# Substitutions in a minibinder against a putative pterin-4-alpha-carbinolamine dehydratase

The target is a putative bacterial pterin-4-alpha-carbinolamine dehydratase.

Target sequence: MKTPLLSSEELTASLATLNGWAVEGKEIVKTFKFAAYLAGIDFVSKLGHAAEAMNHHPDLIVGWRKVTVKLSTHSAGGLTELDLTLAREAEKIASA

Starting binder: ESIEEKMEKAAEELLKKYEKNGKSLSIDDIVNFMKKLGELAEEYAKENGKDPEEFFKEINFSKSPSFKALLASGSFSFSGGNIVLPFKRR

Structure prediction before any mutation:
């Protein structure tokens, strides 16, 4: 099943409301920073469970008190609404 | 027990779960492993007078047979002092 690619207008509008997300090739990417290592790990846990529930998963780069989230829809060859949904979920988890 | 030995025990425990779970790891298994690595990073910092972040840059994970097996499994990778979770194959 193939989810349609976002138009550049849809992407631009959505990113205007998502602080700190950058387009890098066919992905959107943000590095989240945390005051404690375990807060970053808790973020990974919560985002991972949300991704499983959606059956749509980010790439995560886990470092010391930081987590980089990379999102794309590989089967579509770019960015879809699924990527935006998970980006918004990551923001919700990080701000809680 | 050395930090390297503790790392091998943590990796061995995770590898056993990987094999018990039909060659897969849950997010909870991976999270638990990362928590243990954080504990080792703090111990490393204390023993060497360094920041815990330096643990990930300086420790030779290739000396852990269990960690090497986990990397070979493709469950995660290790790059630039970071753990990379490529969750795209679901």
């Amino acid at each position: 099943m193939k989810t349609p690619l976002l138009s550049s207008e849809e992407l631009t509008a959505s990113l205007a409301t998502l602080n700190g997300w950058a387009v890098e090739g066919k992905e959107i990417v943000k590095t989240f920073k945390f005051a404690a290592y375990l807060a970053g790990i808790d973020f990974v846990s919560k985002l991972g469970h949300a991704a499983e529930a959606m059956n749509h998963h980010p790439d995560l780069i886990v470092g010391w008190r930081k987590v980089t989230v990379k999102l794309s829809t590989h089967s579509a060859g770019g960015l879809t609404e699924l990527d935006l949904t998970l980006a918004r979920e990551a923001e919700k988890i990080a701000s809680a | 027990e050395s930090i390297e030995e503790k790392m091998e025990k943590a990796a061995e425990e995770l590898l056993k779960k990987y094999e018990k779970n039909g060659k897969s790891l849950s997010i909870d298994d991976i999270v638990n492993f990362m928590k243990k690595l954080g504990e080792l990073a703090e111990e490393y910092a204390k023993e060497n007078g360094k920041d815990p972040e330096e643990f990930f840059k300086e420790i030779n994970f290739s000396k852990s047979p269990s960690f090497k097996a986990l990397l070979a499994s493709g469950s995660f990778s290790f790059s630039g002092g970071n753990i990379v979770l490529p969750f795209k194959r679901r």

All structures and effects described here come from computational prediction, and none has been confirmed by experiment.

## Step 1: Asp28→His and Glu42→Leu

The starting binder is the first template. In its second helix, Asp28 hydrogen-bonds to target His49 and Glu42 rests against target Trp64. What do histidine and leucine do here?

Result: The pair is expected to reduce affinity. Leu42 still meets Trp64, but His28 finds no steady partner. The lost hydrogen bond may outweigh a new salt bridge between binder Glu53 and target Lys66.

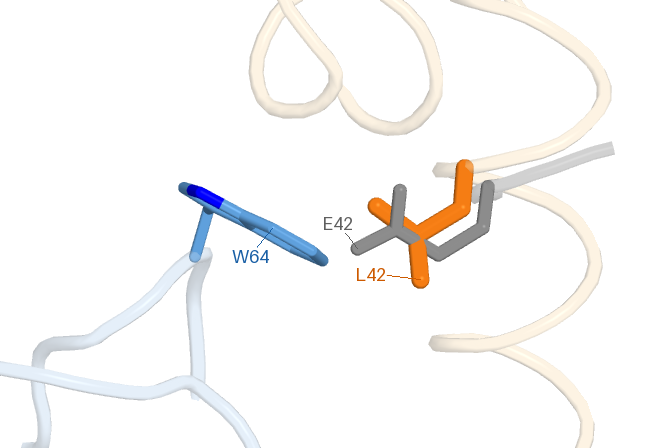
Glu42→Leu beside target Trp64, with the old side chain gray, the new one orange and target residues blue. These views use one predicted model apiece and draw its polar contacts as dashes; the description keeps to bonds found in a majority of the models.

## Step 2: Pro52→Glu and Arg90→His

Binder Pro52, in the third helix, lies against target Trp64, while the terminal Arg90 grazes target Asn55 and His57. How does the binder respond to replacing both?

Result: Predicted affinity is essentially unchanged, so the template stays. Glu52 keeps the Trp64 contact, and His90 brushes target His74 and Ser75. Binder Ala41 and Glu42 leave Trp64, suggesting some freedom in how this ring is covered.

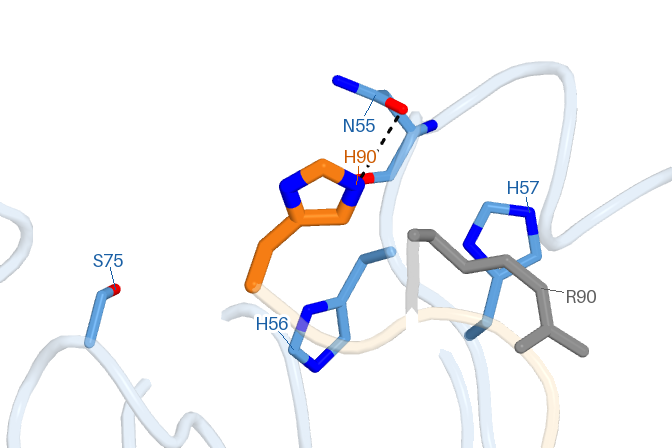
Arg90→His near target Asn55, His57 and Ser75, with the old binder laid onto the new pose.

## Step 3: Gly38→Asp and Leu85→Pro

Binder Gly38, in the second helix, lightly touches target Tyr37 and Trp64. Leu85, in the second strand, meets target Leu60 through both backbone hydrogen bonding and side-chain packing. What follows from aspartate and proline?

Result: The calculation strongly disfavors the pair and yields no reliable binding arrangement. Proline lacks the amide hydrogen used in strand pairing, and aspartate puts charge beside aromatic rings. Either could be responsible.

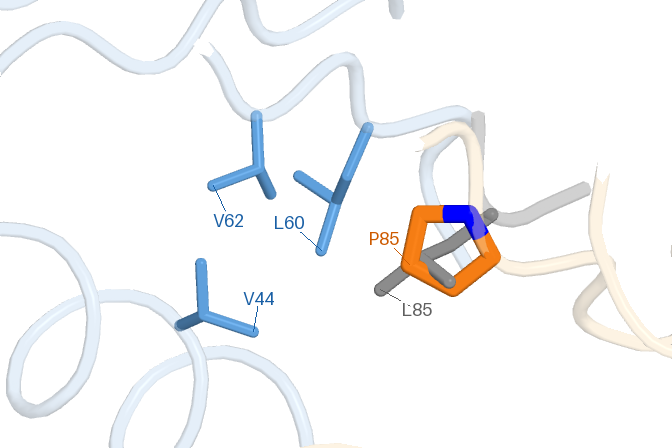
Leu85→Pro with target Val44, Leu60 and Val62.

## Step 4: Ile27→Arg and Leu85→Ile

Binder Ile27, in the second helix, sits against target Gly48 and His49, and Leu85 against target Leu60. How do arginine and a leucine isomer fare?

Result: Affinity is expected to fall. Arg27 touches Gly48 but not His49, and binder Asp28 loses its hydrogen bond. Ile85 retains the backbone pairing without packing on Leu60, perhaps because it branches too near the backbone.

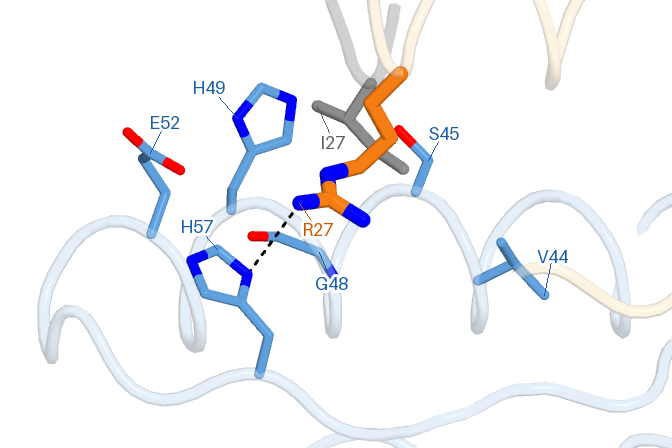
Ile27→Arg near target Gly48, His49 and Glu52.

## Step 5: Ile27→Lys and Glu42→Leu

Binder Ile27 covers target Gly48 and His49, and Glu42 contacts target Trp64. What happens with lysine at the first site and leucine at the second?

Result: This combination is disfavored by the calculation. Leu42 stays on Trp64. Lys27 forms a salt bridge with target Glu52 but gives up His49, and binder Val31 loses target Ile41. As with arginine, a long charged chain may fit this helical surface less well than isoleucine.

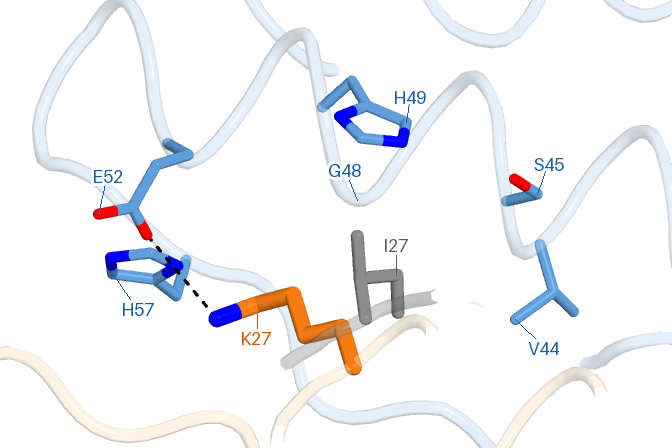
Ile27→Lys near target Gly48, His49 and Glu52.

## Step 6: Glu42→Asp and Leu85→Met

Binder Glu42 leans on target Trp64, and Leu85 on target Leu60. What is the effect of a shorter acid and an unbranched hydrophobic chain?

Result: The calculation shows no clear preference, and the template is kept. Asp42 only skims Trp64, so that contact seems dispensable. Met85 preserves both backbone pairing and packing with Leu60, probably because it has the reach of leucine.

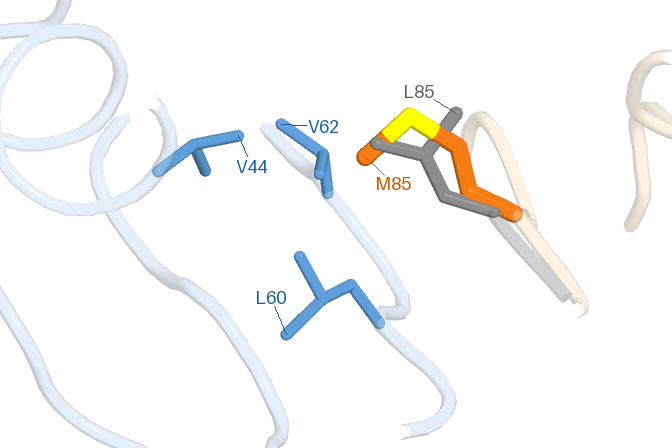
Leu85→Met with target Val44, Leu60 and Val62.

## Step 7: Glu53→Arg and Ile83→Asp

Binder Glu53, in the third helix, touches target Trp64. Ile83, in the second strand, pairs its backbone with target Val62. What comes of reversing one charge and adding another?

Result: The substitutions are expected to reduce affinity. Arg53 remains on Trp64. Asp83 touches target Ile61, but the backbone bonds to both Val62 and Leu60 disappear. Aspartate is a poor strand former and may loosen the pairing.

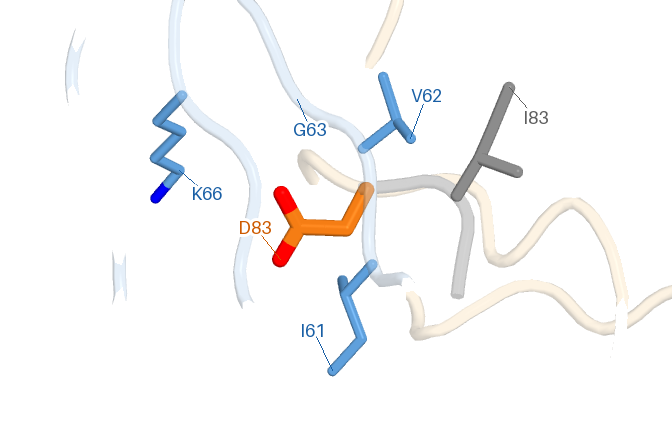
Ile83→Asp near target Ile61, Val62 and Lys66, with the old binder laid onto the new pose.

## Step 8: Pro52→Tyr and Phe87→Leu

Binder Pro52 contacts target Trp64, and Phe87, in the final loop, contacts target His57. Does it matter if one position gains an aromatic ring and the other loses one?

Result: Expected affinity holds about level, leaving the template in place. Tyr52 sits on Trp64. Leu87 trades His57 for packing on target Leu60 and a backbone hydrogen bond to Asp59, while binder Lys88 bonds to target Pro58. The loop apparently has comparable alternative arrangements.

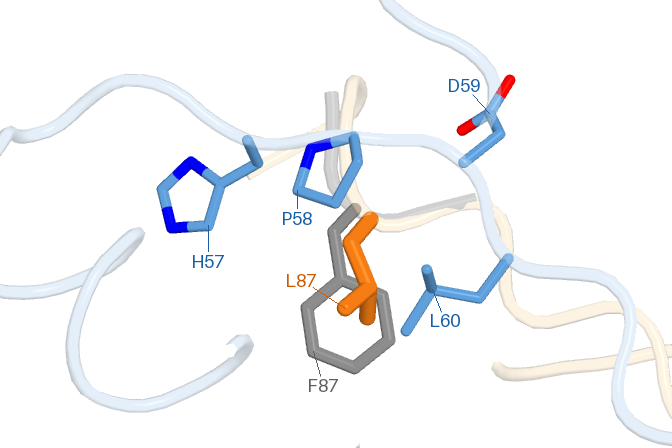
Phe87→Leu with target His57, Pro58, Asp59 and Leu60.

## Step 9: Asp28→Glu and Glu53→Asp

Binder Asp28 hydrogen-bonds to target His49, and Glu53 lies on target Trp64. What happens when the two acids exchange lengths?

Result: The calculation disfavors the exchange. Asp53 still reaches Trp64, but Glu28 makes no lasting contact. Since the charge is unchanged, the His49 bond appears to depend on side-chain length.

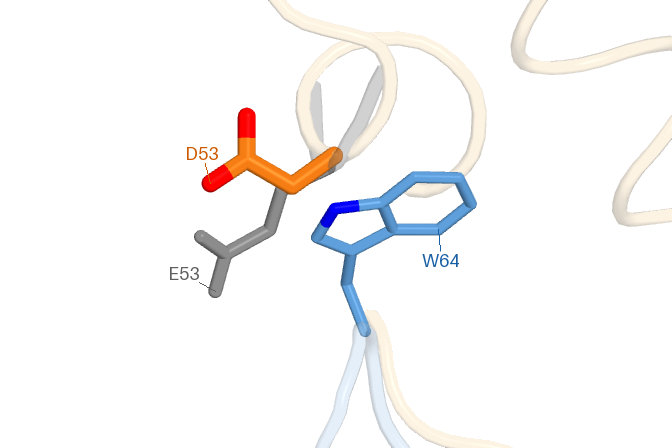
Glu53→Asp beside target Trp64.

## Step 10: Asp28→Tyr and Arg90→His

Binder Asp28 bonds to target His49, whereas Arg90 is only loosely near target Asn55 and His57. How do two polar rings perform?

Result: Lower affinity is expected. His90 packs against Asn55 and hydrogen-bonds to it, but Tyr28 has no stable contact. Arg90→His was part of a neutral pair in step 2, which points to the missing His49 bond as the likelier cause.

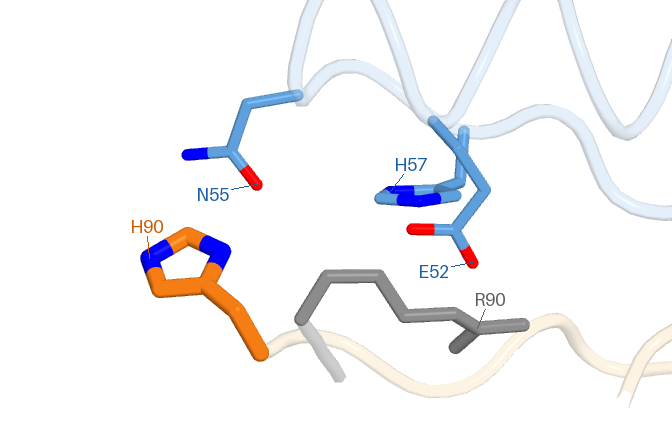
Arg90→His near target Glu52, Asn55 and His57.

## Step 11: Ala41→Met and Phe87→Tyr

Binder Ala41, in the second helix, touches target Trp64, and Phe87 touches target His57. What does enlarging both do?

Result: The larger pair is disfavored by the calculation. Tyr87 adds target His74 and a backbone bond to Asp59. Met41 covers target Tyr37 and Trp64, but binder Phe56 loses both, so methionine may displace a useful aromatic contact.

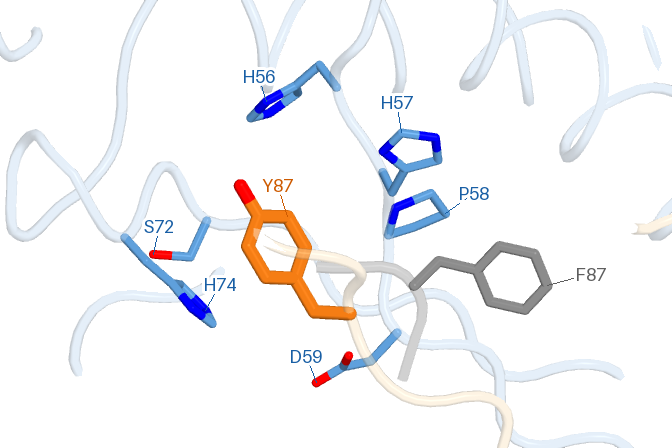
Phe87→Tyr with target His57, Asp59 and His74.

## Step 12: Lys20→Glu and Phe87→Pro

Binder Lys20, in the first helix, has no steady target contact, while Phe87 rests on target His57. How do a charge reversal and a loop proline affect the design?

Result: The pair is expected to enhance affinity and becomes the template. Pro87 lies along target His57, Pro58 and Asp59, and its rigid ring may hold the loop in a suitable shape. Glu20 stays off the interface, though an indirect contribution cannot be excluded.

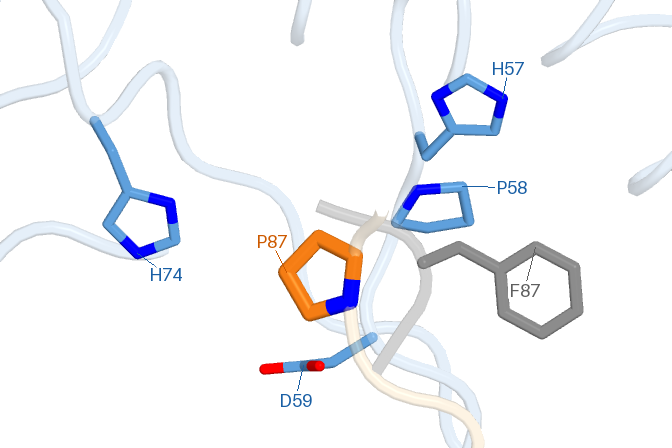
Phe87→Pro with target His57, Pro58 and Asp59.

## Step 13: Leu37→Val and Gly38→Val

In the binder's second helix, Leu37 makes no regular target contact and Gly38 just reaches target Tyr37 and Trp64. What do two valines bring?

Result: Affinity is expected to drop sharply. Val37 remains out of contact. Val38 presses on target Tyr37 and Leu38, and binder Met34 loses its backbone hydrogen bond to Tyr37. Together with step 3, this suggests that position 38 has little room for a side chain, although valine may also weaken the helix.

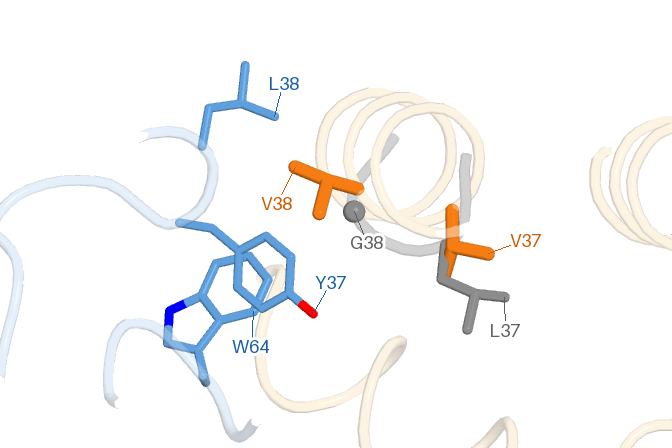
Gly38→Val and Leu37→Val near target Tyr37, Leu38 and Trp64.

## Step 14: Ile30→Met and Pro86→Tyr

Binder Ile30, in the second helix, has no steady target partner. Pro86, just past the second strand, grazes target Pro58 and Asp59. What do methionine and tyrosine change?

Result: The calculation favors this design, making it the new template. Tyr86 packs against target His57, Pro58 and Leu60 and hydrogen-bonds to Glu52, while binder Pro87 releases Asp59. A broad ring with a polar tip plausibly suits this mixed surface. Met30 makes no lasting contact, and its share is unknown.

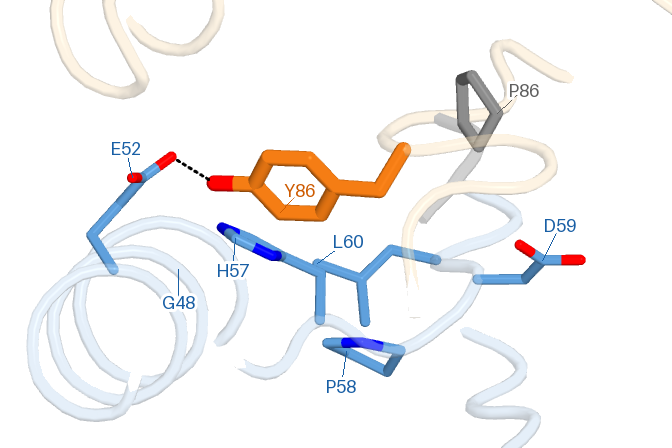
Pro86→Tyr with target Glu52, His57, Pro58 and Leu60.

## Step 15: Glu53→Asn and Leu85→Val

Binder Glu53 touches target Trp64, and Leu85 pairs with and packs against target Leu60. What is the effect of shortening both?

Result: A large reduction in affinity is expected. Asn53 keeps its contact. Val85, like isoleucine earlier, holds the backbone bond but loses the Leu60 packing. Neighboring Tyr86 also loses target Glu52 and His57, so the disturbance may spread from the strand into the loop.

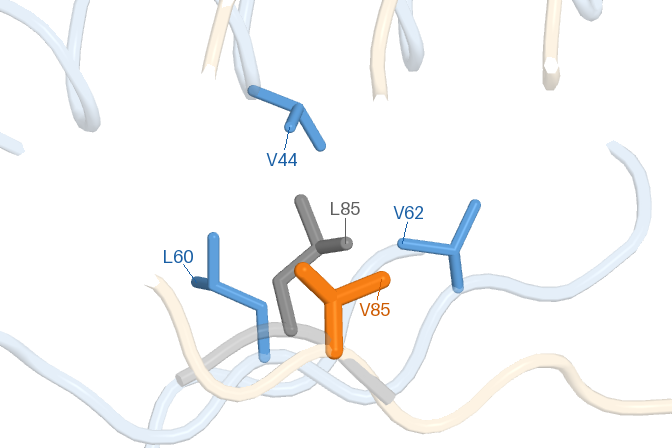
Leu85→Val with target Val44, Leu60 and Val62.

## Step 16: Met34→Leu and Asn82→Glu

Binder Met34, in the second helix, packs on target Ile41 and Val62 and bonds to Tyr37 through the backbone. Asn82, in the second strand, touches target Ile61 and Val62. How do leucine and glutamate compare?

Result: Predicted affinity hardly moves, and the template stands. Leu34 reproduces methionine's contacts. Glu82 adds target Gly63 and a salt bridge to Lys66, which may bring little because water competes for such charges.

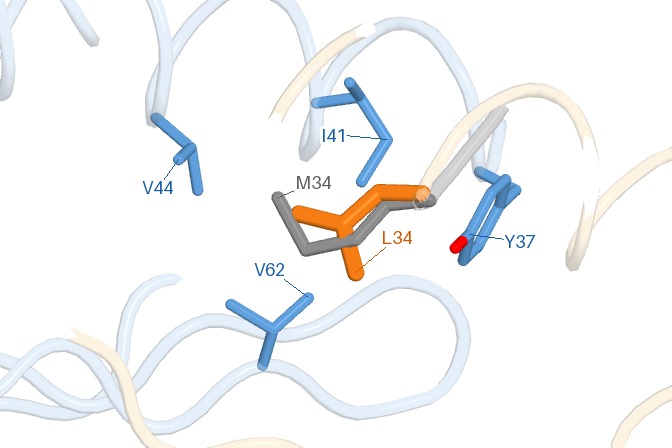
Met34→Leu with target Tyr37, Ile41, Val44 and Val62.

## Step 17: Val31→Leu and Glu53→Tyr

Binder Val31, in the second helix, sits on target Ile41 and Ser45, and Glu53 on target Trp64. What happens with more bulk at both sites?

Result: The pair is strongly disfavored by the calculation. Leu31 keeps valine's partners and adds target Val44, and Tyr53 stays on Trp64. These contacts do not explain the decline.

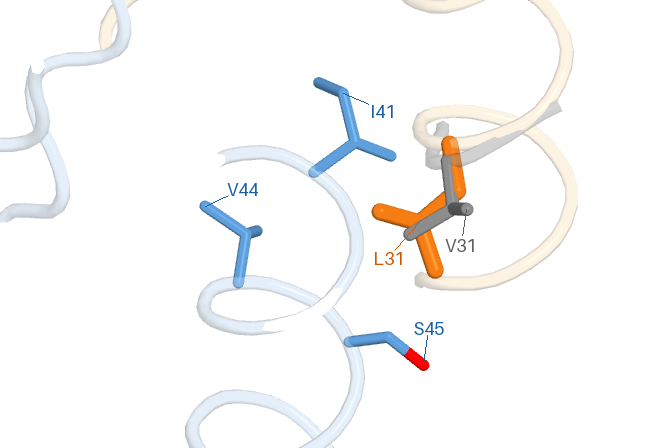
Val31→Leu with target Ile41, Val44 and Ser45.

## The final design

The best design comes from step 14 and carries Lys20→Glu, Ile30→Met, Pro86→Tyr and Phe87→Pro. It is expected to have higher affinity than the starting binder, and its interface is modelled with confidence.

Final binder: ESIEEKMEKAAEELLKKYEENGKSLSIDDMVNFMKKLGELAEEYAKENGKDPEEFFKEINFSKSPSFKALLASGSFSFSGGNIVLYPKRR

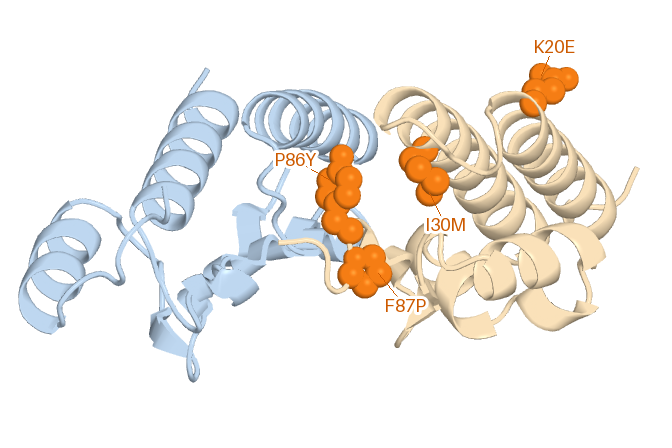
The final complex, with the target pale blue, the binder pale orange and side chains that differ from the start as orange spheres.

## What this target wants

Because substitutions came in pairs, preferences at single positions are inferences. The predictions favor a binder strand that pairs with target Leu60 and Val62 through positions 85 and 83. Position 83 does well with isoleucine, and 85 with leucine or methionine. Designs with aspartate at 83, or proline, isoleucine or valine at 85, are disfavored. Just beyond the strand, the favored loop has Tyr86 reaching target Glu52, His57, Pro58 and Leu60, followed by Pro87.

Along the binder's second helix, the predictions favor hydrophobic Ile27 over long basic residues at target Gly48 and His49, and Asp28 for the His49 hydrogen bond. Val31 and methionine or leucine at 34 cover target Ile41. Near target Tyr37 and Trp64, binder Gly38 and Ala41 are best left small, with Phe56 on the tryptophan. Position 52 appears tolerant, whereas every design replacing Glu53 is disfavored, for unclear reasons. New salt bridges or extra contacts are no guarantee of higher predicted affinity, especially when they displace existing packing or hydrogen bonds.